# Fitting a minibinder to the loops of a bacterial flavin reductase family protein

Target sequence: MTFDSRDFRHALGCFPTGVVVVTAAAGKDPMGITVNSFASVSLDPPLVLWCMDRKSSRYHTFTTAKNFTISVLGSDHKAVSVRLAKPGEHKLDGLALVATEAGPPGLADALALLECAREAVHDAGDHTIIVGRVERFTWHKTGAPLVYFRGRYGALADSG

Starting minibinder, 80 residues: MFSSLSVSEAIKKLKKQFELLAELFEDPKQIIKQFEAYTKYFIRRTEEDLGKDSEEAKEIVRKGKKLYRYFRRKYRKKIQ

Backbone model:
């Protein structure tokens, strides 16, 4: 493709998103990764998706894990987001976690936790789309989101 | 979350969380750090949901701290 990749990323950045951490566990010492590519897909069956960079050192782990947990990040999670976005920094040491029955933990202060079974994996250029079937979830009525816009973290303004 | 639970149910859920968190990591030092982090979260949520001055919240917090100390001691014995 002949696009200037920087210019294309700027265009994509005009679309504000939330931020999530996706966790997987293959035995002990679970791993997490920050993405902003989360989307809802279906209510019945309950499906979501997120996109995994094929060049990530953890690509195989996340594309073959039978289960993963999605933590929707709140405004207090900027440091966690930055840490787990860095290549090679996927360990969850020192983070407050909520354990799950299926294994992959969630972040304790997340706005919502979505416990997923891997439904499908689809190649999509330099990323892979991972579809999850939501088996269990929790959410909170309060809390402010972590927002990502034009390559920067931000906050949701008051609606008044 | 905690506002609909009795004291006994809240403590049972805390204990279950500690047990599951201990299965996530090999290193007892990391496991103890997880107990500490979760206990702080548990206390904050209890106080937010029930009110800091609530007698029910105070009881849950007291028992939660006692349980944390028990699990911390148990896993401290596993450090080389």
């Amino acid at each position: 493709m002949t696009f200037d990749s920087r210019d294309f990323r700027h265009a994509l950045g005009c679309f504000p998103t939330g931020v999530v951490v996706v966790t997987a566990a293959a035995g002990k010492d679970p791993m997490g990764i920050t993405v902003n590519s989360f989307a809802s897909v279906s209510l019945d069956p309950p499906l979501v998706l997120w996109c995994m960079d094929r060049k990530s050192s953890r690509y195989h782990t996340f594309t073959t894990a039978k289960n993963f947990t999605i933590s929707v990040l709140g405004s207090d999670h900027k440091a966690v987001s930055v840490r787990l976005a860095k290549p090679g920094e996927h360990k969850l040491d020192g983070l407050a976690l909520v354990a799950t029955e299926a294994g992959p933990p969630g972040l304790a202060d997340a706005l919502a936790l979505l416990e997923c079974a891997r439904e499908a994996v689809h190649d999509a250029g330099d990323h892979t789309i991972i579809v999850g079937r939501v088996e269990r979830f929790t959410w909170h009525k309060t809390g402010a989101p972590l927002v990502y816009f034009r390559g920067r973290y931000g906050a949701l303004a008051d609606s008044g | 979350m905690f506002s609909s639970l009795s004291v006994s149910e809240a403590i049972k859920k805390l204990k279950k969380q500690f047990e599951l968190l201990a299965e996530l990591f090999e290193d007892p030092k990391q496991i103890i750090k997880q107990f500490e982090a979760y206990t702080k979260y548990f206390i904050r949520r209890t106080e937010e949901d029930l009110g800091k001055d609530s007698e029910e919240a105070k009881e849950i917090v007291r028992k939660g701290k006692k349980l944390y100390r028990y699990f911390r001691r148990k896993y401290r014995k596993k450090i080389q």

The site on this flavin reductase family protein is made of loops, at K28–P30 and between L92 and D109. They offer nonpolar side chains, exposed backbone and a few charges. The binder meets them with its first two helices and the loop that joins them. All structures and outcomes here are computational predictions, untested by experiment. Each candidate is compared with its parent, the best design so far.

## 1. L24Y

With L24Y, in helix 1, predicted affinity rises, and the candidate becomes the parent. Leucine lies against target P30 and P105 and shares a backbone hydrogen bond with D29. Tyrosine keeps these contacts, reaches target A99 and P104, and hydrogen-bonds to the backbone of T100 and G103. Its ring probably suits the proline surfaces, while its hydroxyl satisfies polar groups that leucine cannot.

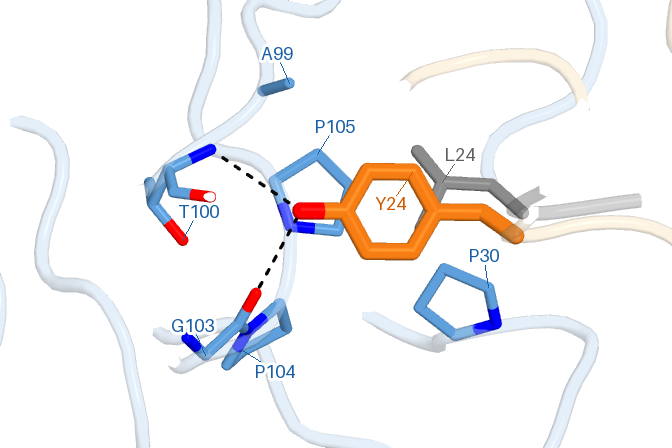
L24Y, with the old side chain in gray, the new in orange, and target P30, A99, T100 and G103–P105 in blue. Here and below, any dashes link polar atoms that lie close in one sampled model; the description keeps to bonds found in a majority of the models.

## 2. L20F, F25Q, Q30D and R44K

Together, L20F, F25Q, Q30D and R44K are predicted to be severely damaging. In the parent, L20 covers target A99 and F25 lies across target D29, P30 and L97, but the candidate cannot be placed reliably. Losing a nonpolar ring, or bringing a carboxylate near target D93, could be responsible.

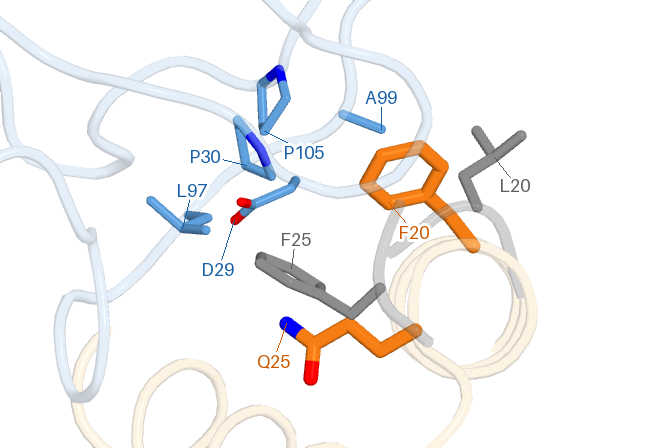
F25Q and L20F beside target D29, P30, L97, A99 and P105.

## 3. G64A

G64A leaves predicted affinity about level and is not kept. Neither residue makes a lasting target contact from this position in helix 3, and alanine's greater helix propensity brings no evident benefit.

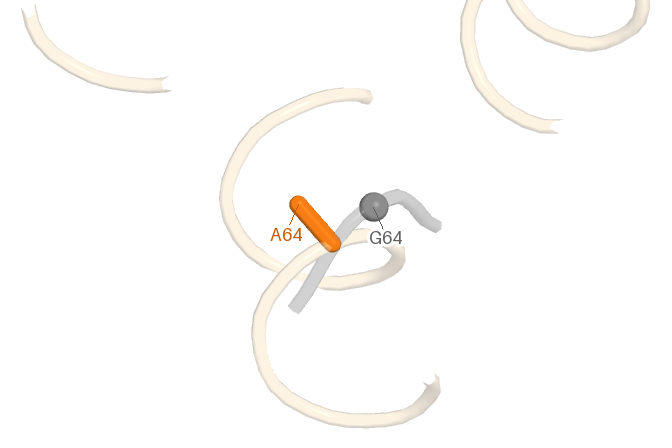
G64A, with no target residue near enough to draw.

## 4. E26S, Q30T, Y41H and K65R

The combination of E26S, Q30T, Y41H and K65R is predicted to be tolerated, and the parent stands. In the binder's loop, S26 trades contact with target K28 for hydrogen bonds to D29, while binder E23 loses its bond to K28. In helix 2, T30 only grazes target D93, and H41 bonds to target D109 where tyrosine bonds to the A108 backbone. Position 65 lies outside the interface. Gains and losses may cancel.

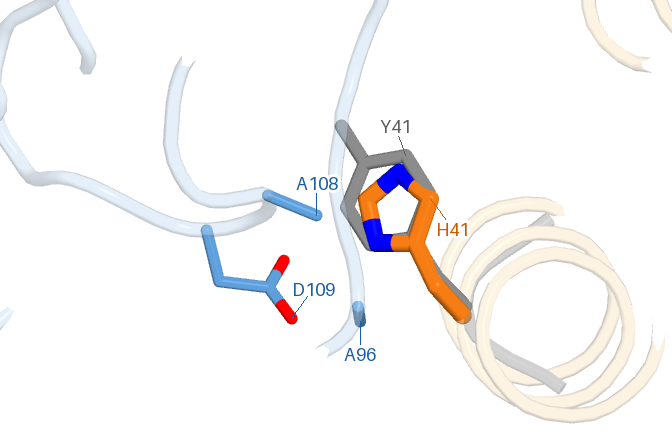
Y41H near target A96, A108 and D109.

## 5. Q30V and A37V

A candidate with Q30V and A37V matches the parent in silico and is set aside. V30 still rests on target D93 and V37 on target A96, so these helix 2 positions accept valine without finding new partners.

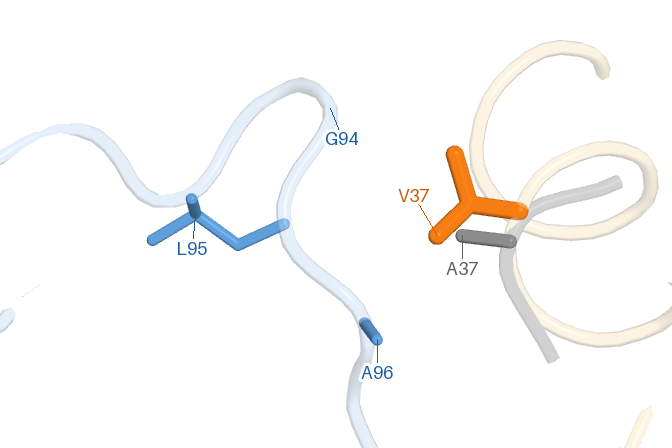
A37V next to target G94, L95 and A96.

## 6. Q17M, Y24F, Y38I and Y41W

With Q17M, Y24F, Y38I and Y41W, predicted affinity falls steeply, and no dependable binding mode emerges. The parent's Q17, Y24 and Y41 all hydrogen-bond to target backbone, and their replacements lack the original amide or hydroxyl. That loss is a plausible cause, although no substitution is tested alone.

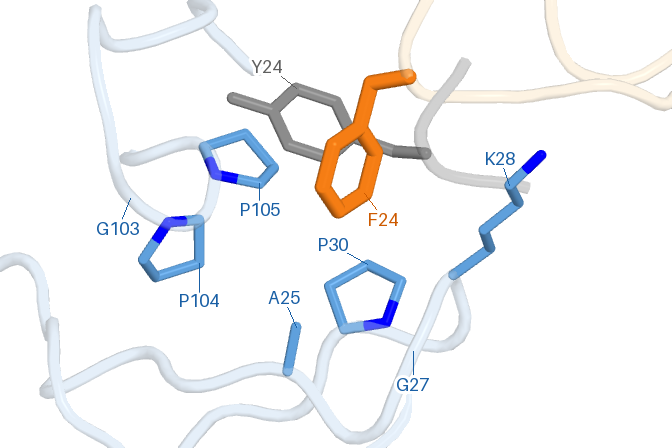
Y24F among target A25, G27, K28, P30 and G103–P105.

## 7. L20G, L21Q, F25Y and E26R

The candidate carrying L20G, L21Q, F25Y and E26R greatly underperforms in silico. Glycine nearly abandons target A99, and Q21 exchanges packing against target L97 and A99 for a hydrogen bond to the L97 backbone. Y25 loses target L97, and R26 loses target K28. Backbone bonds from binder E23 and Y24 to target K28 and D29 also disappear. Thinner nonpolar packing probably contributes, despite new contacts from binder Q17 and Y38.

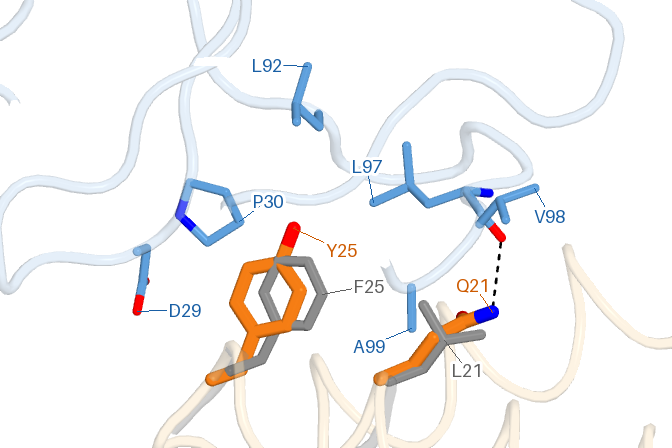
F25Y and L21Q with target D29, P30, L92 and L97–A99.

## 8. L20I and Y24V

Pairing L20I with Y24V makes predicted affinity fall sharply and leaves the binder's placement uncertain. Valine has neither the reach nor the hydroxyl with which tyrosine engages target T100 and G103. This is the likelier cause, though isoleucine may also fit target A99 less well than leucine.

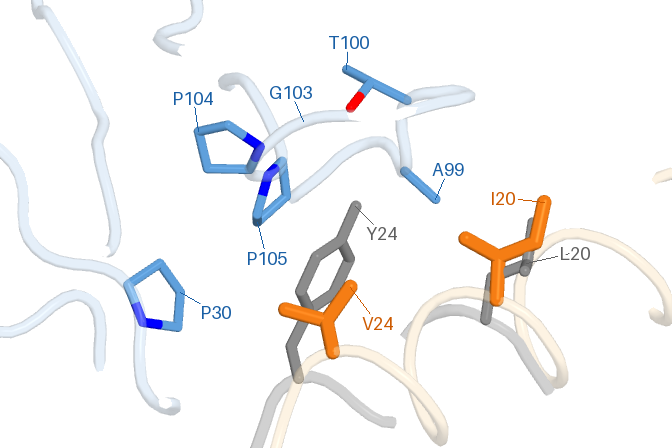
Y24V and L20I facing target P30, A99, T100 and G103–P105.

## 9. R44K

On its own, R44K is predicted to be tolerated, but it is not adopted. Arginine forms a salt bridge from helix 2 to target D109, whereas lysine finds no steady partner; binder Y38 meanwhile gains contact with target A108. The bridge appears dispensable, so R44K alone is unlikely to explain candidate 2.

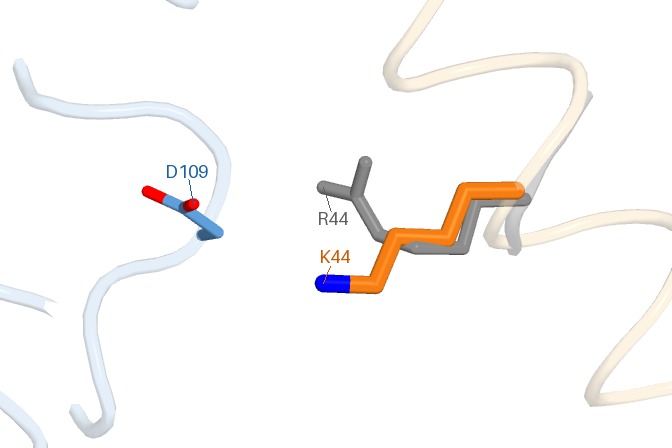
R44K opposite target D109.

## 10. Y38V

Y38V, in helix 2, underperforms in silico. Tyrosine only brushes target L97, and valine brushes L97 and V98, so the local contacts explain little. The effect may be indirect: although binder Q34, Y41 and R45 gain contacts, Y24 loses its hydrogen bond to target T100, and Y41 its packing against target D109.

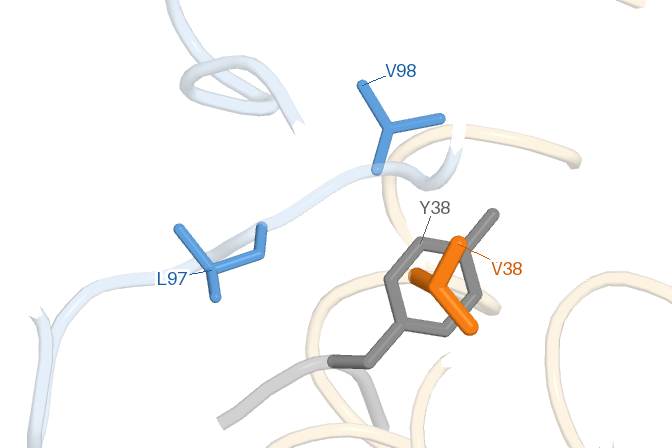
Y38V beside target L97 and V98.

## 11. E26S and Q30V

E26S with Q30V is predicted to be advantageous, and both pass into the new parent. Where glutamate leans on target K28, serine hydrogen-bonds to D29 through backbone and side chain. V30 retains contact with target D93. Binder Q34 gains a bond to the target G94 backbone and leaves L97, which binder Y38 now covers. A small hydroxyl plausibly suits the acidic D29 better than another carboxylate, but each substitution also occurs in a neutral candidate, and neither can take sole credit.

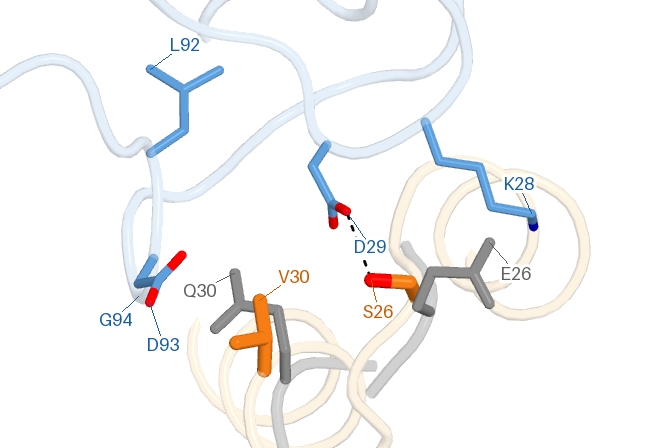
E26S and Q30V with target K28, D29 and L92–G94.

## 12. F18L, Q34N, T46A and D49E

The candidate with F18L, Q34N, T46A and D49E outperforms the parent in silico and replaces it. Only position 34 steadily touches the target, and its shorter amide keeps the bond to the G94 backbone while losing that to L95. Elsewhere, binder L21 extends onto target V98, and Y38 loses its packing on target L97. The helices may settle differently, but the contacts do not clearly explain the gain.

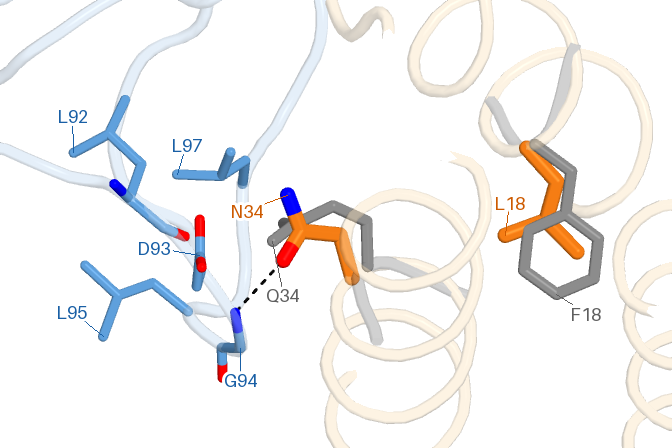
Q34N and F18L with target L92–L95 and L97.

## 13. Y24R

Y24R is predicted to be highly damaging, with no reliable bound arrangement. The parent's tyrosine fits against target P30, A99, P104 and P105 while bonding to nearby backbone. A flexible, charged arginine is probably a poor match for this largely nonpolar niche, and here the loss traces to a single substitution.

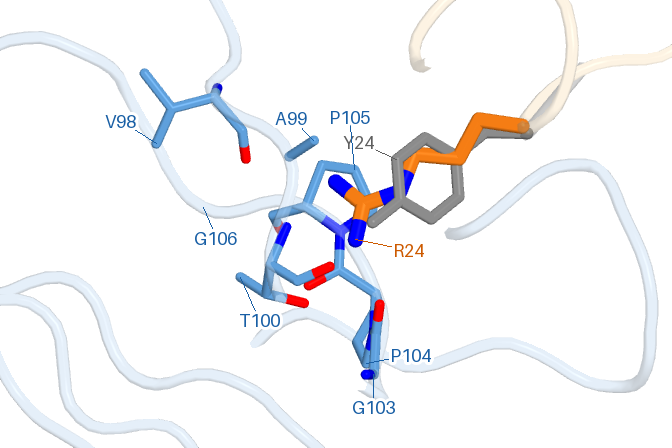
Y24R superimposed on the parent's pose, beside target V98–T100 and G103–G106.

## 14. L5D

Predicted affinity hardly moves with L5D, and the parent is retained. This loop position near the binder's N-terminus has no persistent target contact, whether nonpolar or charged.

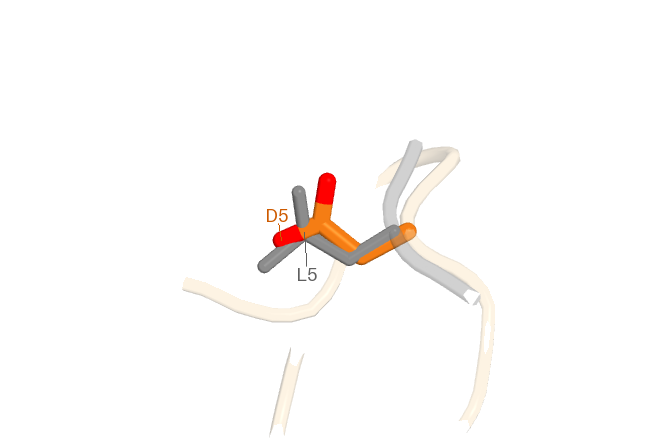
L5D, with no target residue within drawing range.

## 15. E55P

E55P performs on a par with the parent in silico and is not carried forward. Neither residue engages the target. Proline often disrupts helices, but is probably accommodated here because it sits near the start of helix 3.

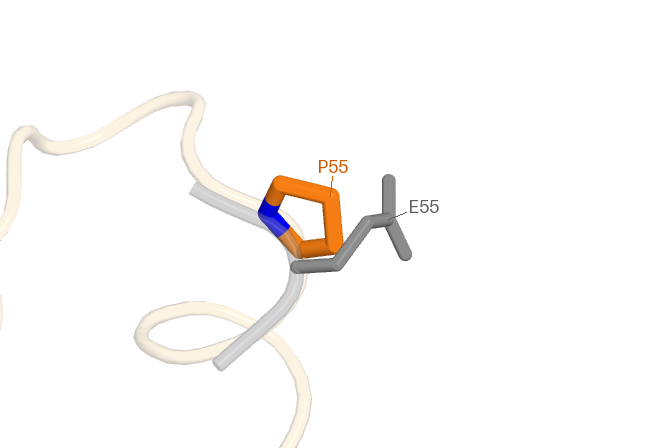
E55P, with no target residue close enough to show.

## 16. Q17R, Y24H, K33H and R45H

When Q17R, Y24H, K33H and R45H are combined, predicted affinity falls a long way, and no trustworthy complex results. The parent's K33 and R45 only skim the target, so suspicion rests on the other positions. Arginine may disturb glutamine's bond to the target A99 backbone, and histidine is probably too short to reproduce tyrosine's bonds.

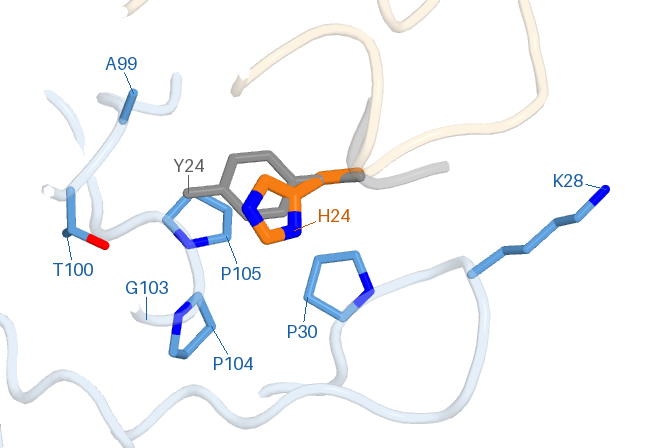
Y24H amid target K28, P30, A99, T100 and G103–P105.

## 17. D53G and K65R

D53G and K65R are predicted to be tolerated, leaving the parent in place. These positions, in a binder loop and helix 3, make no lasting target contact before or after substitution.

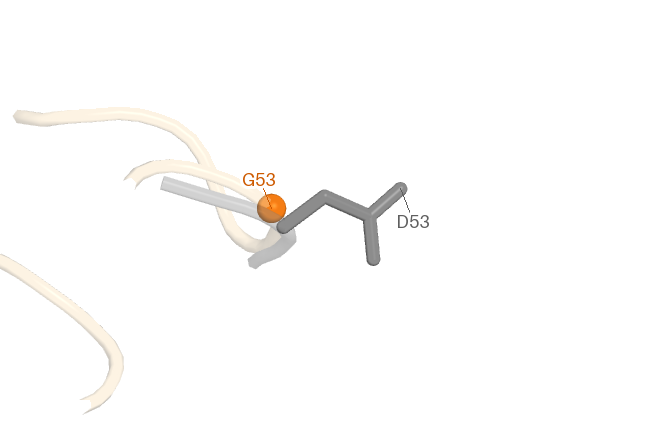
D53G, with no target residue nearby to draw.

## What the target asks of a binder

The best design is candidate 12, which carries F18L, L24Y, E26S, Q30V, Q34N, T46A and D49E. It far outperforms the starting design in silico, and its interface is modelled with confidence.

Final sequence: MFSSLSVSEAIKKLKKQLELLAEYFSDPKVIIKNFEAYTKYFIRRAEEELGKDSEEAKEIVRKGKKLYRYFRRKYRKKIQ

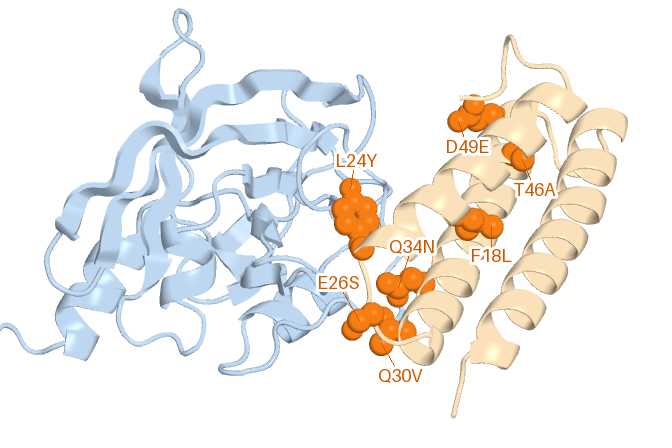
The whole final complex, with the target in pale blue, the binder in pale orange and side chains that differ from the start as orange spheres.

Above all, the predictions favor tyrosine at binder position 24, with its ring against the target's prolines and its hydroxyl at the backbone of T100 and G103. Around it, they favor nonpolar L20, L21 and F25 over target P30 and L97–A99. Neutral polar side chains supply hydrogen bonds: Q17 and N34 to target backbone, and S26 to target D29. Binder V30, A37 and Y41 extend the packing along helix 2, while the R44 salt bridge seems optional.

The predictions argue against replacing Y24, against combinations that strip nonpolar surface from positions 20, 21 and 25, and against shrinking Y38 to valine, despite its marginal contact. Substitutions confined to positions outside the interface leave predicted affinity essentially unchanged.